The starting design was a 117-residue nanobody directed at a DUF4258 domain-containing protein.

Target: MHFIYRTHAIERMFQRDVNEEDVEHVVKNGEIIESYPDDYPYPSFLVLGYFNKRPLHVVYARDEAENVIVITVYEPTAEKWMEDLKTRRER

Starting nanobody: QLQLVESGGGLVQAGGSLRLSCTASGSLSRMGWFRQGPGKEREFVAVINFRSGSPYYVDSVKGRFTISRDNAKNTLYLQMNSLKSEDTAVYYCAANSLSSSRYRLYWGKGTRVTVSS

The predicted pose of the binder on its target:
């Protein structure tokens, strides 16, 4: 698996002290909780995973060469997500 | 544990250049720059991975600013060219430590850059 990071993802990782190993662990071992099939230029996915005691949401896409393009990274909040961190609160 | 000391700020005319430096006193993975303009929130400017040397920039500074590092001196640089009045801010050095604590972002005290027209 080869990872390519968008600048926005790198900025978020820097601000939150999340390294590439953490993101790559989540993409490899996490649960895809949403899919965005209409995203351009490639479909993207939202994955939930954990490293140490921190929950992480990673948005990524795959290109035609099977590279993983990391679009953004953030820690889910209870304001927007249910306690499982997989279900949006907005009903 | 990780201490950051910035230098190189000052007063410069629009179109001019300035070089900022930041020296770290510990093991680090990434270093970068944020800035805070008058009455504005602190914003990301640039970051470099200290091992790979891979730089990343906010769009507003691409082509004008160059981030670099010297691993031997544990020192970060920001070369700022074609400066505009909008670049006036306090510039803060920031770093991620290589410590086992992954939740710490270390900050310098900041260095003032003033771009006059």
């Amino acid at each position: 698996m080869h990872f390519i990071y968008r600048t926005h993802a790198i900025e978020r990782m820097f601000q939150r002290d999340v390294n590439e190993e953490d993101v790559e662990h989540v993409v490899k071992n996490g649960e895809i909780i949403e899919s965005y099939p209409d995203d351009y230029p490639y479909p993207s996915f939202l994955v939930l995973g954990y490293f140490n005691k921190r929950p992480l949401h990673v948005v990524y896409a795959r290109d035609e060469a099977e590279n993983v393009i990391v679009i953004t990274v953030y820690e889910p909040t209870a304001e927007k997500w249910m306690e499982d961190l997989k279900t949006r609160r907005e009903r | 544990q990780l201490q950051l000391v910035e230098s190189g700020g000052g007063l410069v005319q629009a179109g001019g250049s300035l070089r900022l430096s930041c020296t770290a006193s510990g093991s680090l993975s990434r270093m970068g720059w944020f800035r805070q303009g008058p009455g504005k929130e602190r914003e990301f400017v640039a970051v470099i991975n200290f091992r790979s040397g891979s730089p990343y920039y906010v769009d507003s500074v691409k082509g004008r600013f160059t981030i670099s590092r010297d691993n031997a001196k544990n020192t970060l640089y920001l070369q700022m060219n074609s400066l505009k009045s909008e670049d006036t801010a306090v510039y803060y050095c920031a770093a991620n430590s290589l410590s086992s604590s992954r939740y710490r972002l270390y900050w310098g005290k900041g260095t003032r850059v003033t771009v006059s027209s």

Numbering is sequential along each chain and follows no antibody scheme. All structures and binding effects here come from computation, not measurement.

The nanobody surrounded target Phe14 with Arg30, Phe34, Val47, Ala94, Asn96 and Leu105. Its Tyr56 and Phe44 rested against target Ile10 and Glu11, respectively. Binder Arg30 also formed a salt bridge with target Glu20, while binder Tyr103 lay against target Arg54.

## Mutant 1

Asn49→Phe was predicted to strengthen binding and became the current lead. The asparagine had only grazed target Glu20, whereas the ring lay against target Ile10, Met13, Phe14 and Glu20, probably burying a largely hydrophobic patch. The nanobody shifted: its Arg30 gained a salt bridge to target Asp17, although Arg30 and Asn96 gave up backbone hydrogen bonds to target Val18 and Phe14, respectively.

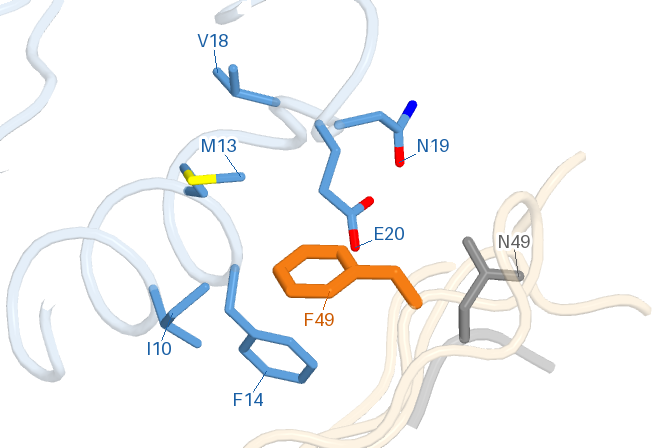
Asn49→Phe, with the old side chain gray, the new one orange and target residues, including Ile10, Met13, Phe14 and Glu20, blue. In every panel, a dashed line is a polar contact in that particular model; the text goes by what most predictions agree on, which may be fewer bonds.

## Mutant 2

Val47→Leu with Tyr56→Val brought a large predicted loss. In the current lead, Val47 touched target Phe14, and Tyr56 covered target Tyr5 and Ile10 while hydrogen-bonding to Glu20. The mutant could not be placed reliably, so lost aromatic coverage is only a possible cause.

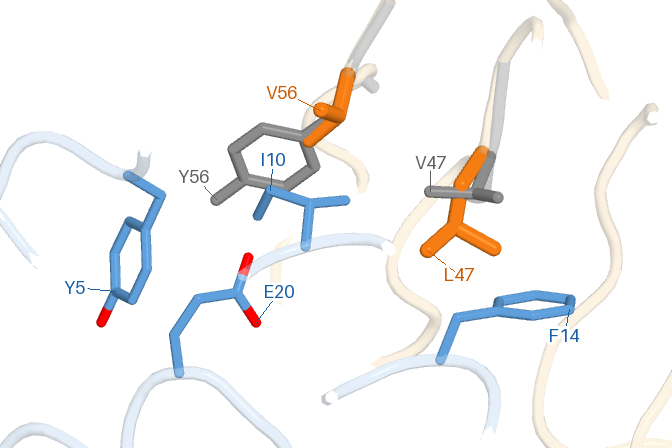
Val47→Leu and Tyr56→Val beside target Tyr5, Ile10, Phe14 and Glu20.

## Mutant 3

Together, Arg30→Asn and Asn96→Arg were expected to enhance affinity, and both were kept. Position 30 exchanged its salt bridge to target Asp17 for a hydrogen bond to target Asn19. Position 96, previously without a stable contact, now reached target Asp17 and hydrogen-bonded to the backbone of Phe14 and Gln15. Arginine may be better placed at 96, though neither mutation was tested alone.

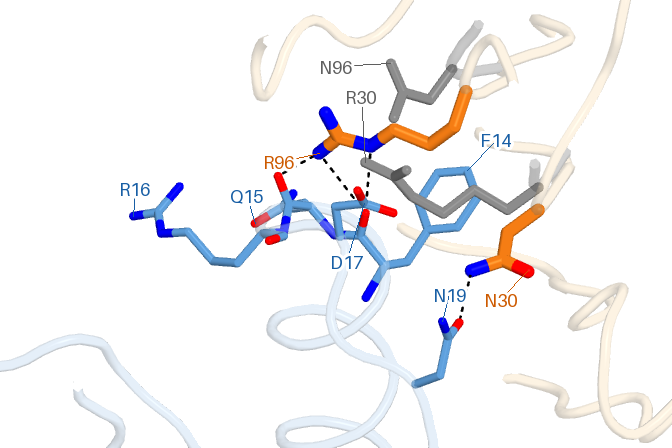
Arg30→Asn and Asn96→Arg near target Phe14, Gln15, Asp17 and Asn19.

## Mutant 4

Leu28→Thr and Tyr103→Arg gave a predicted gain and joined the current lead. Neither residue at 28 engaged the target consistently. Tyr103 had by now only skimmed the surface, whereas arginine formed a salt bridge with target Glu75, despite the nearby positive charge of target Arg54. That pairing may have helped, but its contribution was not isolated.

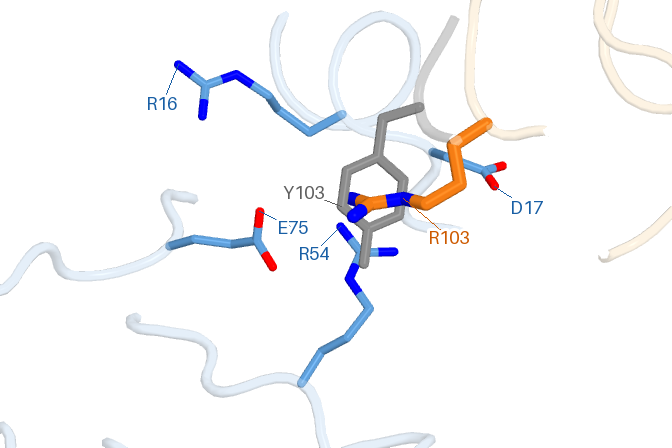
Tyr103→Arg with target Arg16, Asp17, Arg54 and Glu75.

## Mutant 5

Gly32→Asn plus Arg96→Leu was predicted to weaken binding sharply. Leucine stayed in contact but could not reproduce arginine's salt bridge to target Asp17 or its hydrogen bonds to the target backbone. Asn32 pressed against target Phe14 while binder Phe34 lost touch with it, so crowding may have compounded the polar losses.

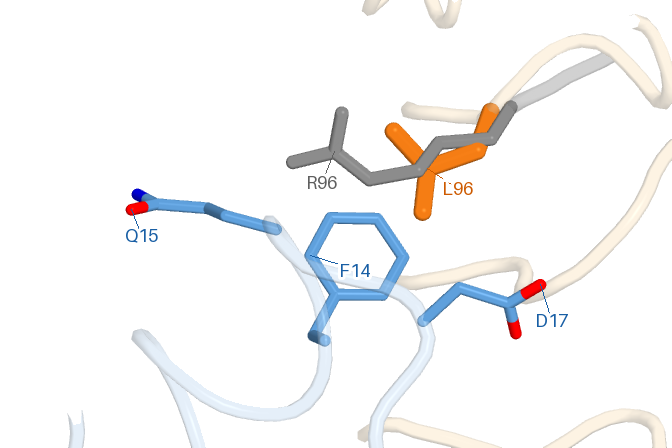
Arg96→Leu beside target Phe14, Gln15 and Asp17.

## Mutant 6

On its own, Asn30→Ile was expected to reduce affinity greatly. Isoleucine still met target Phe14 but could not hydrogen-bond to target Asn19, and binder Arg96 lost its salt bridge to target Asp17. Asparagine apparently supported a polar network that hydrophobic contact could not replace.

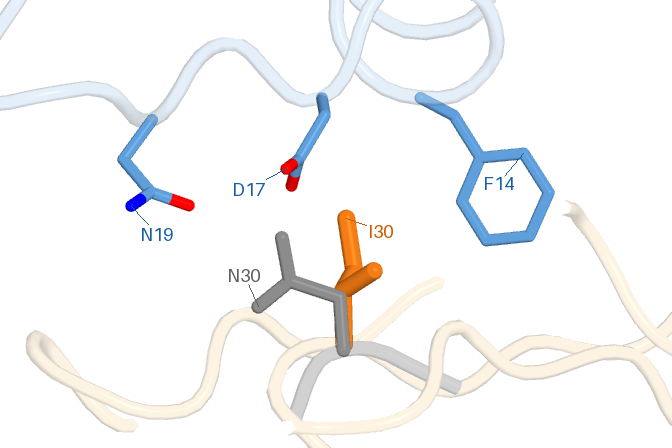
Asn30→Ile near target Phe14, Asp17 and Asn19.

## Mutant 7

Asn30→Arg and Arg103→Gly produced a steep predicted loss. Arg30 bonded extensively, including to target Asp17 and Asn19, but binder Arg96 lost its hydrogen bond to the backbone of target Phe14, and Gly103 could not reach target Glu75. The arginines at 30 and 96 may have competed, although the contacts do not clearly explain so large a drop.

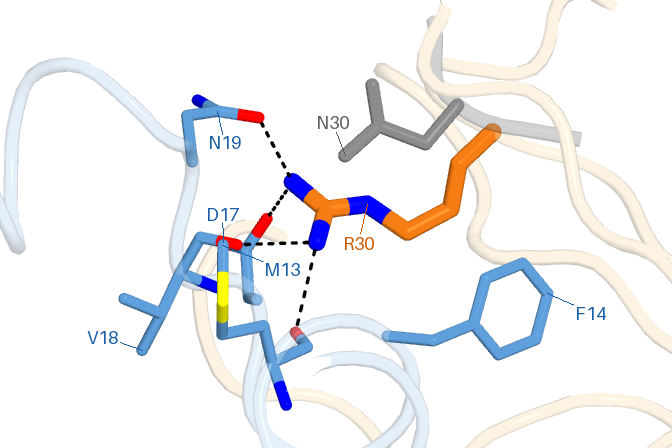
Asn30→Arg with target Met13, Phe14, Asp17, Val18 and Asn19.

## Mutant 8

Combining Phe49→Asn with Arg103→Ile was predicted to diminish binding severely. The mutations removed the ring covering target Ile10, Met13 and Phe14 and the charge paired with target Glu75. No dependable model of the complex emerged, leaving the new contacts unknown.

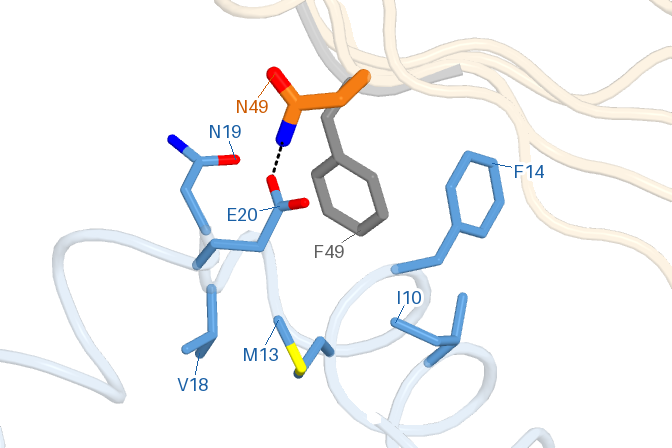
Phe49→Asn beside target Ile10, Met13, Phe14 and Glu20.

## Mutant 9

Arg103→Thr left predicted affinity essentially unchanged, and the current lead kept its arginine. Threonine made no lasting target contact. Losing the attraction to target Glu75 may have been offset by relief from repulsion by target Arg54, which cautions against crediting that salt bridge for mutant 4.

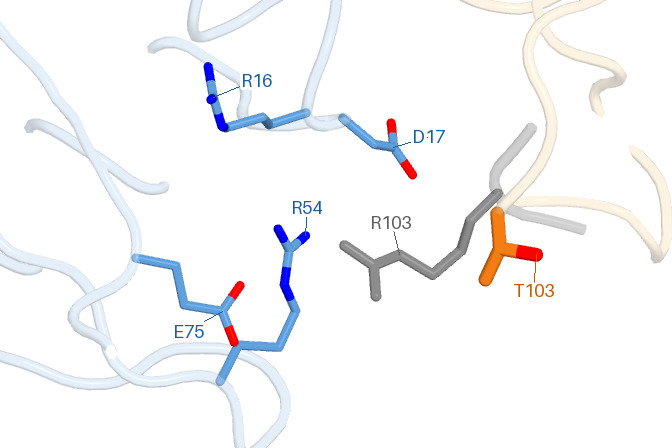
Arg103→Thr near target Arg54 and Glu75.

## Mutant 10

Phe49→Ile caused a large predicted loss. The branched side chain retained target Met13 and Asn19 but no longer reached Ile10, Phe14 or Glu20, and neighbouring polar contacts rearranged. Hydrophobicity alone seemed insufficient without the ring's breadth.

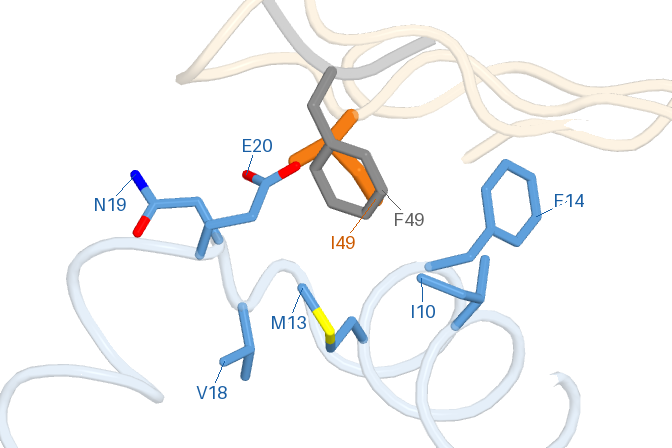
Phe49→Ile with target Ile10, Met13, Phe14, Asn19 and Glu20.

## Mutant 11

With Gly32→Met and Ser54→Tyr, binding was predicted to weaken markedly. Methionine met target Phe14, which glycine had scarcely touched, and binder Phe34 lost that contact, as in mutant 5. This again suggested little spare room at 32. Binder position 54 also lost its faint contact with target Glu20, so the cause remained uncertain.

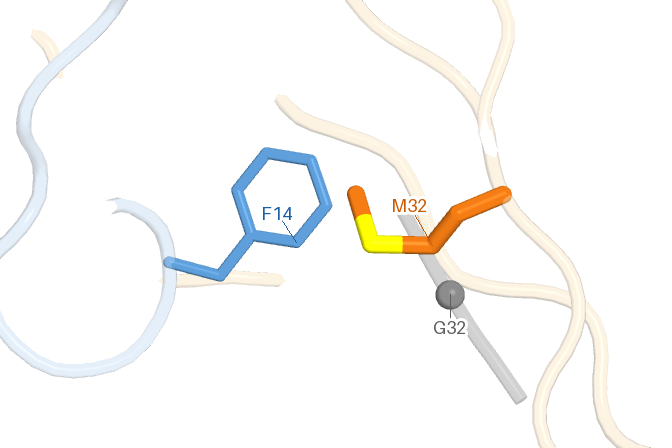
Gly32→Met beside target Phe14.

## Mutant 12

Ala94→Trp and Leu105→Phe were expected to reduce affinity drastically. Both original side chains bordered target Phe14, and larger rings may have left it no room. This remains conjecture, since the mutant's placement was too uncertain to assign contacts.

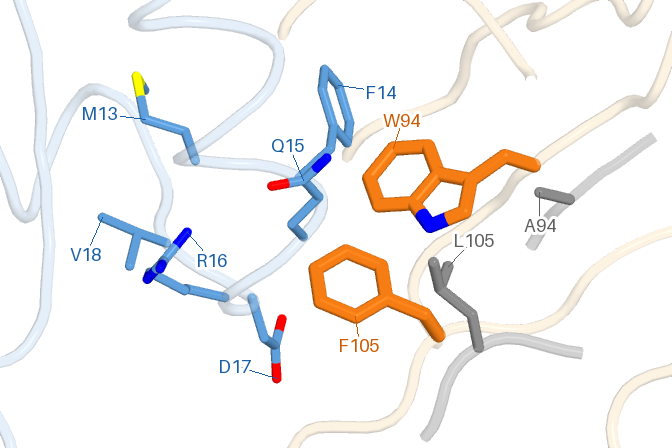
Ala94→Trp and Leu105→Phe near target Met13 through Val18.

## Mutant 13

Phe49→Leu paired with Arg104→Ser led to a substantial predicted loss. Leucine kept target Met13, Phe14 and Asn19 but fell short of Ile10 and Glu20, while position 104 had no persistent target contact before or after. The pattern echoed mutant 10, though an indirect effect of Ser104 could not be excluded.

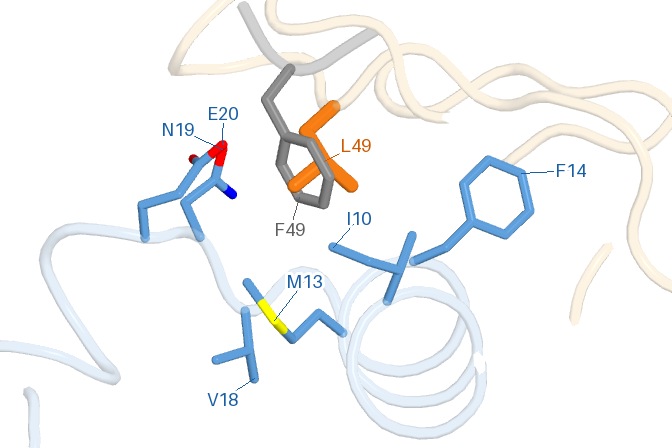
Phe49→Leu with target Ile10, Met13, Phe14, Asn19 and Glu20.

## Mutant 14

Val47→Glu and Ser52→Thr were predicted to diminish binding considerably. Threonine preserved serine's hydrogen bond to target Glu20. Glutamate, like valine, lay against target Phe14, probably at the cost of partly burying a charge. Binder Arg96 also lost its salt bridge to target Asp17.

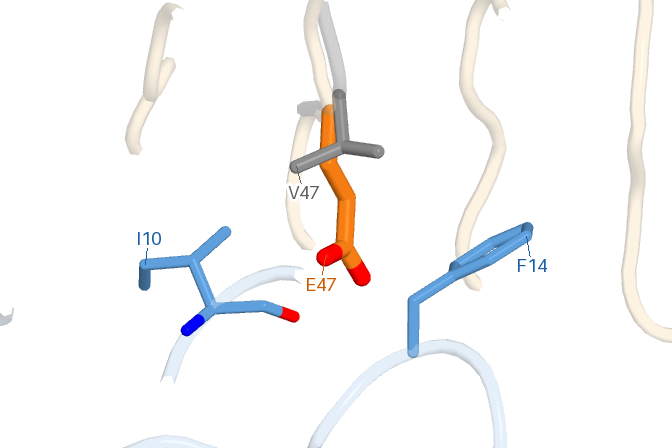
Val47→Glu beside target Ile10 and Phe14.

## Mutant 15

Arg96→Tyr with Leu105→Val made little difference to predicted binding and was not carried forward. Tyrosine lacked the salt bridge to target Asp17 but kept the backbone hydrogen bonds to target Phe14 and Gln15. It also leaned on Phe14, perhaps compensating as the shorter Val105 drew away. Compared with mutant 5, this suggested that hydrogen bonding mattered more than charge at 96.

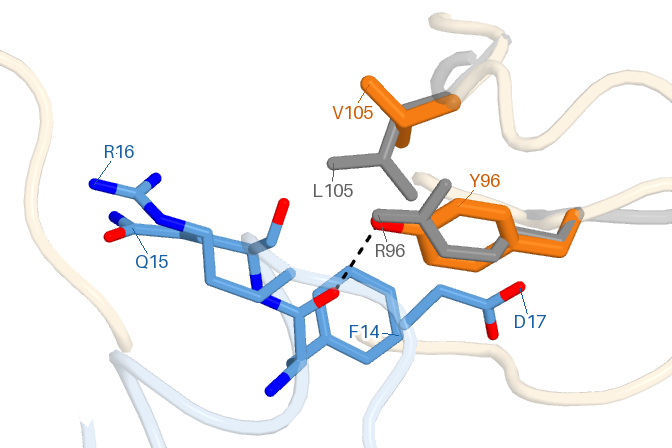
Arg96→Tyr and Leu105→Val near target Phe14, Gln15 and Asp17.

## Mutant 16

For Tyr56→Pro with Arg103→Met, the predicted loss was large. Proline still touched target Tyr5 and Ile10 but gave up the hydrogen bond to Glu20, and it may have strained the binder's backbone. Position 103 left target Glu75 for Gln15 and Arg16. The nanobody settled differently, separating its Phe34 from target Phe14 and its Phe44 from target Glu11.

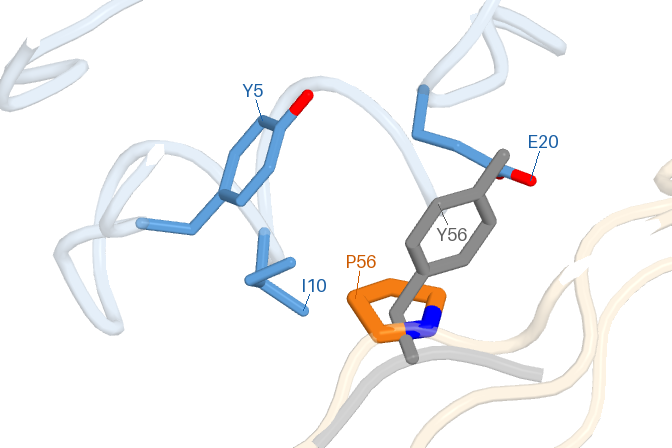
Tyr56→Pro with target Tyr5, Ile10 and Glu20.

## Mutant 17

Ser52→Gly and Tyr56→Thr were predicted to weaken binding greatly. Position 52 traded its hydrogen bond to target Glu20 for one from its backbone to target Asn19. Thr56 still bonded to target Glu20 but no longer covered Tyr5 or Ile10. The nanobody again moved, taking its Phe34 off target Phe14, which suggested that the original pair helped hold its orientation.

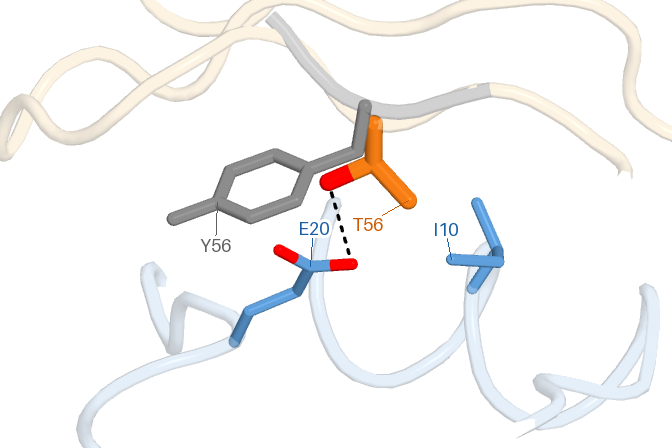
Tyr56→Thr beside target Ile10 and Glu20.

## The final design

Mutant 4 was the best design, carrying Leu28→Thr, Arg30→Asn, Asn49→Phe, Asn96→Arg and Tyr103→Arg. It showed a large predicted gain over the start, with a confidently modelled interface.

Final nanobody: QLQLVESGGGLVQAGGSLRLSCTASGSTSNMGWFRQGPGKEREFVAVIFFRSGSPYYVDSVKGRFTISRDNAKNTLYLQMNSLKSEDTAVYYCAARSLSSSRRRLYWGKGTRVTVSS

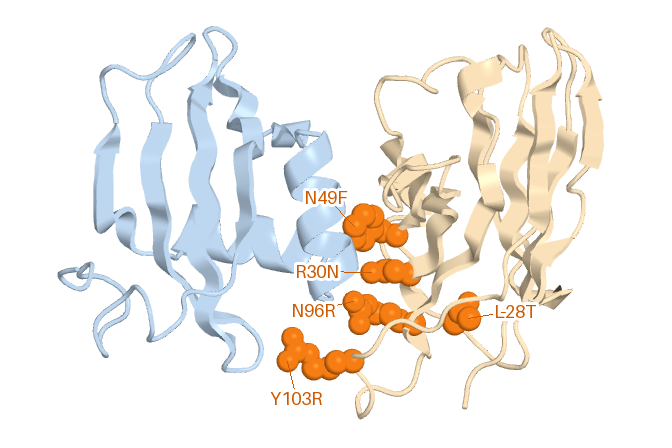
The final complex, with the target pale blue, the binder pale orange and side chains that differ from the start as orange spheres.

The predictions favor a binder that encloses target Phe14 snugly, using Phe34, Val47, Phe49, Ala94 and Leu105. Single mutations gave the clearest support to a broad aromatic ring at binder position 49, spanning target Ile10 to Glu20, and to asparagine at 30, bonding to target Asn19.

Paired mutations more tentatively favor a long hydrogen-bond donor at binder position 96, such as arginine or tyrosine, to reach the target backbone. They also favor keeping binder Tyr56 over target Tyr5 and Ile10, and binder Ser52 beside target Glu20. Binder position 103 appears more permissive, accepting threonine as readily as arginine. The binder changes to avoid, on these predictions, are aliphatic replacements at 30 or 49 and, less certainly, added bulk at 32, 94 or 105, a charge at 47, or loss of the ring at 56.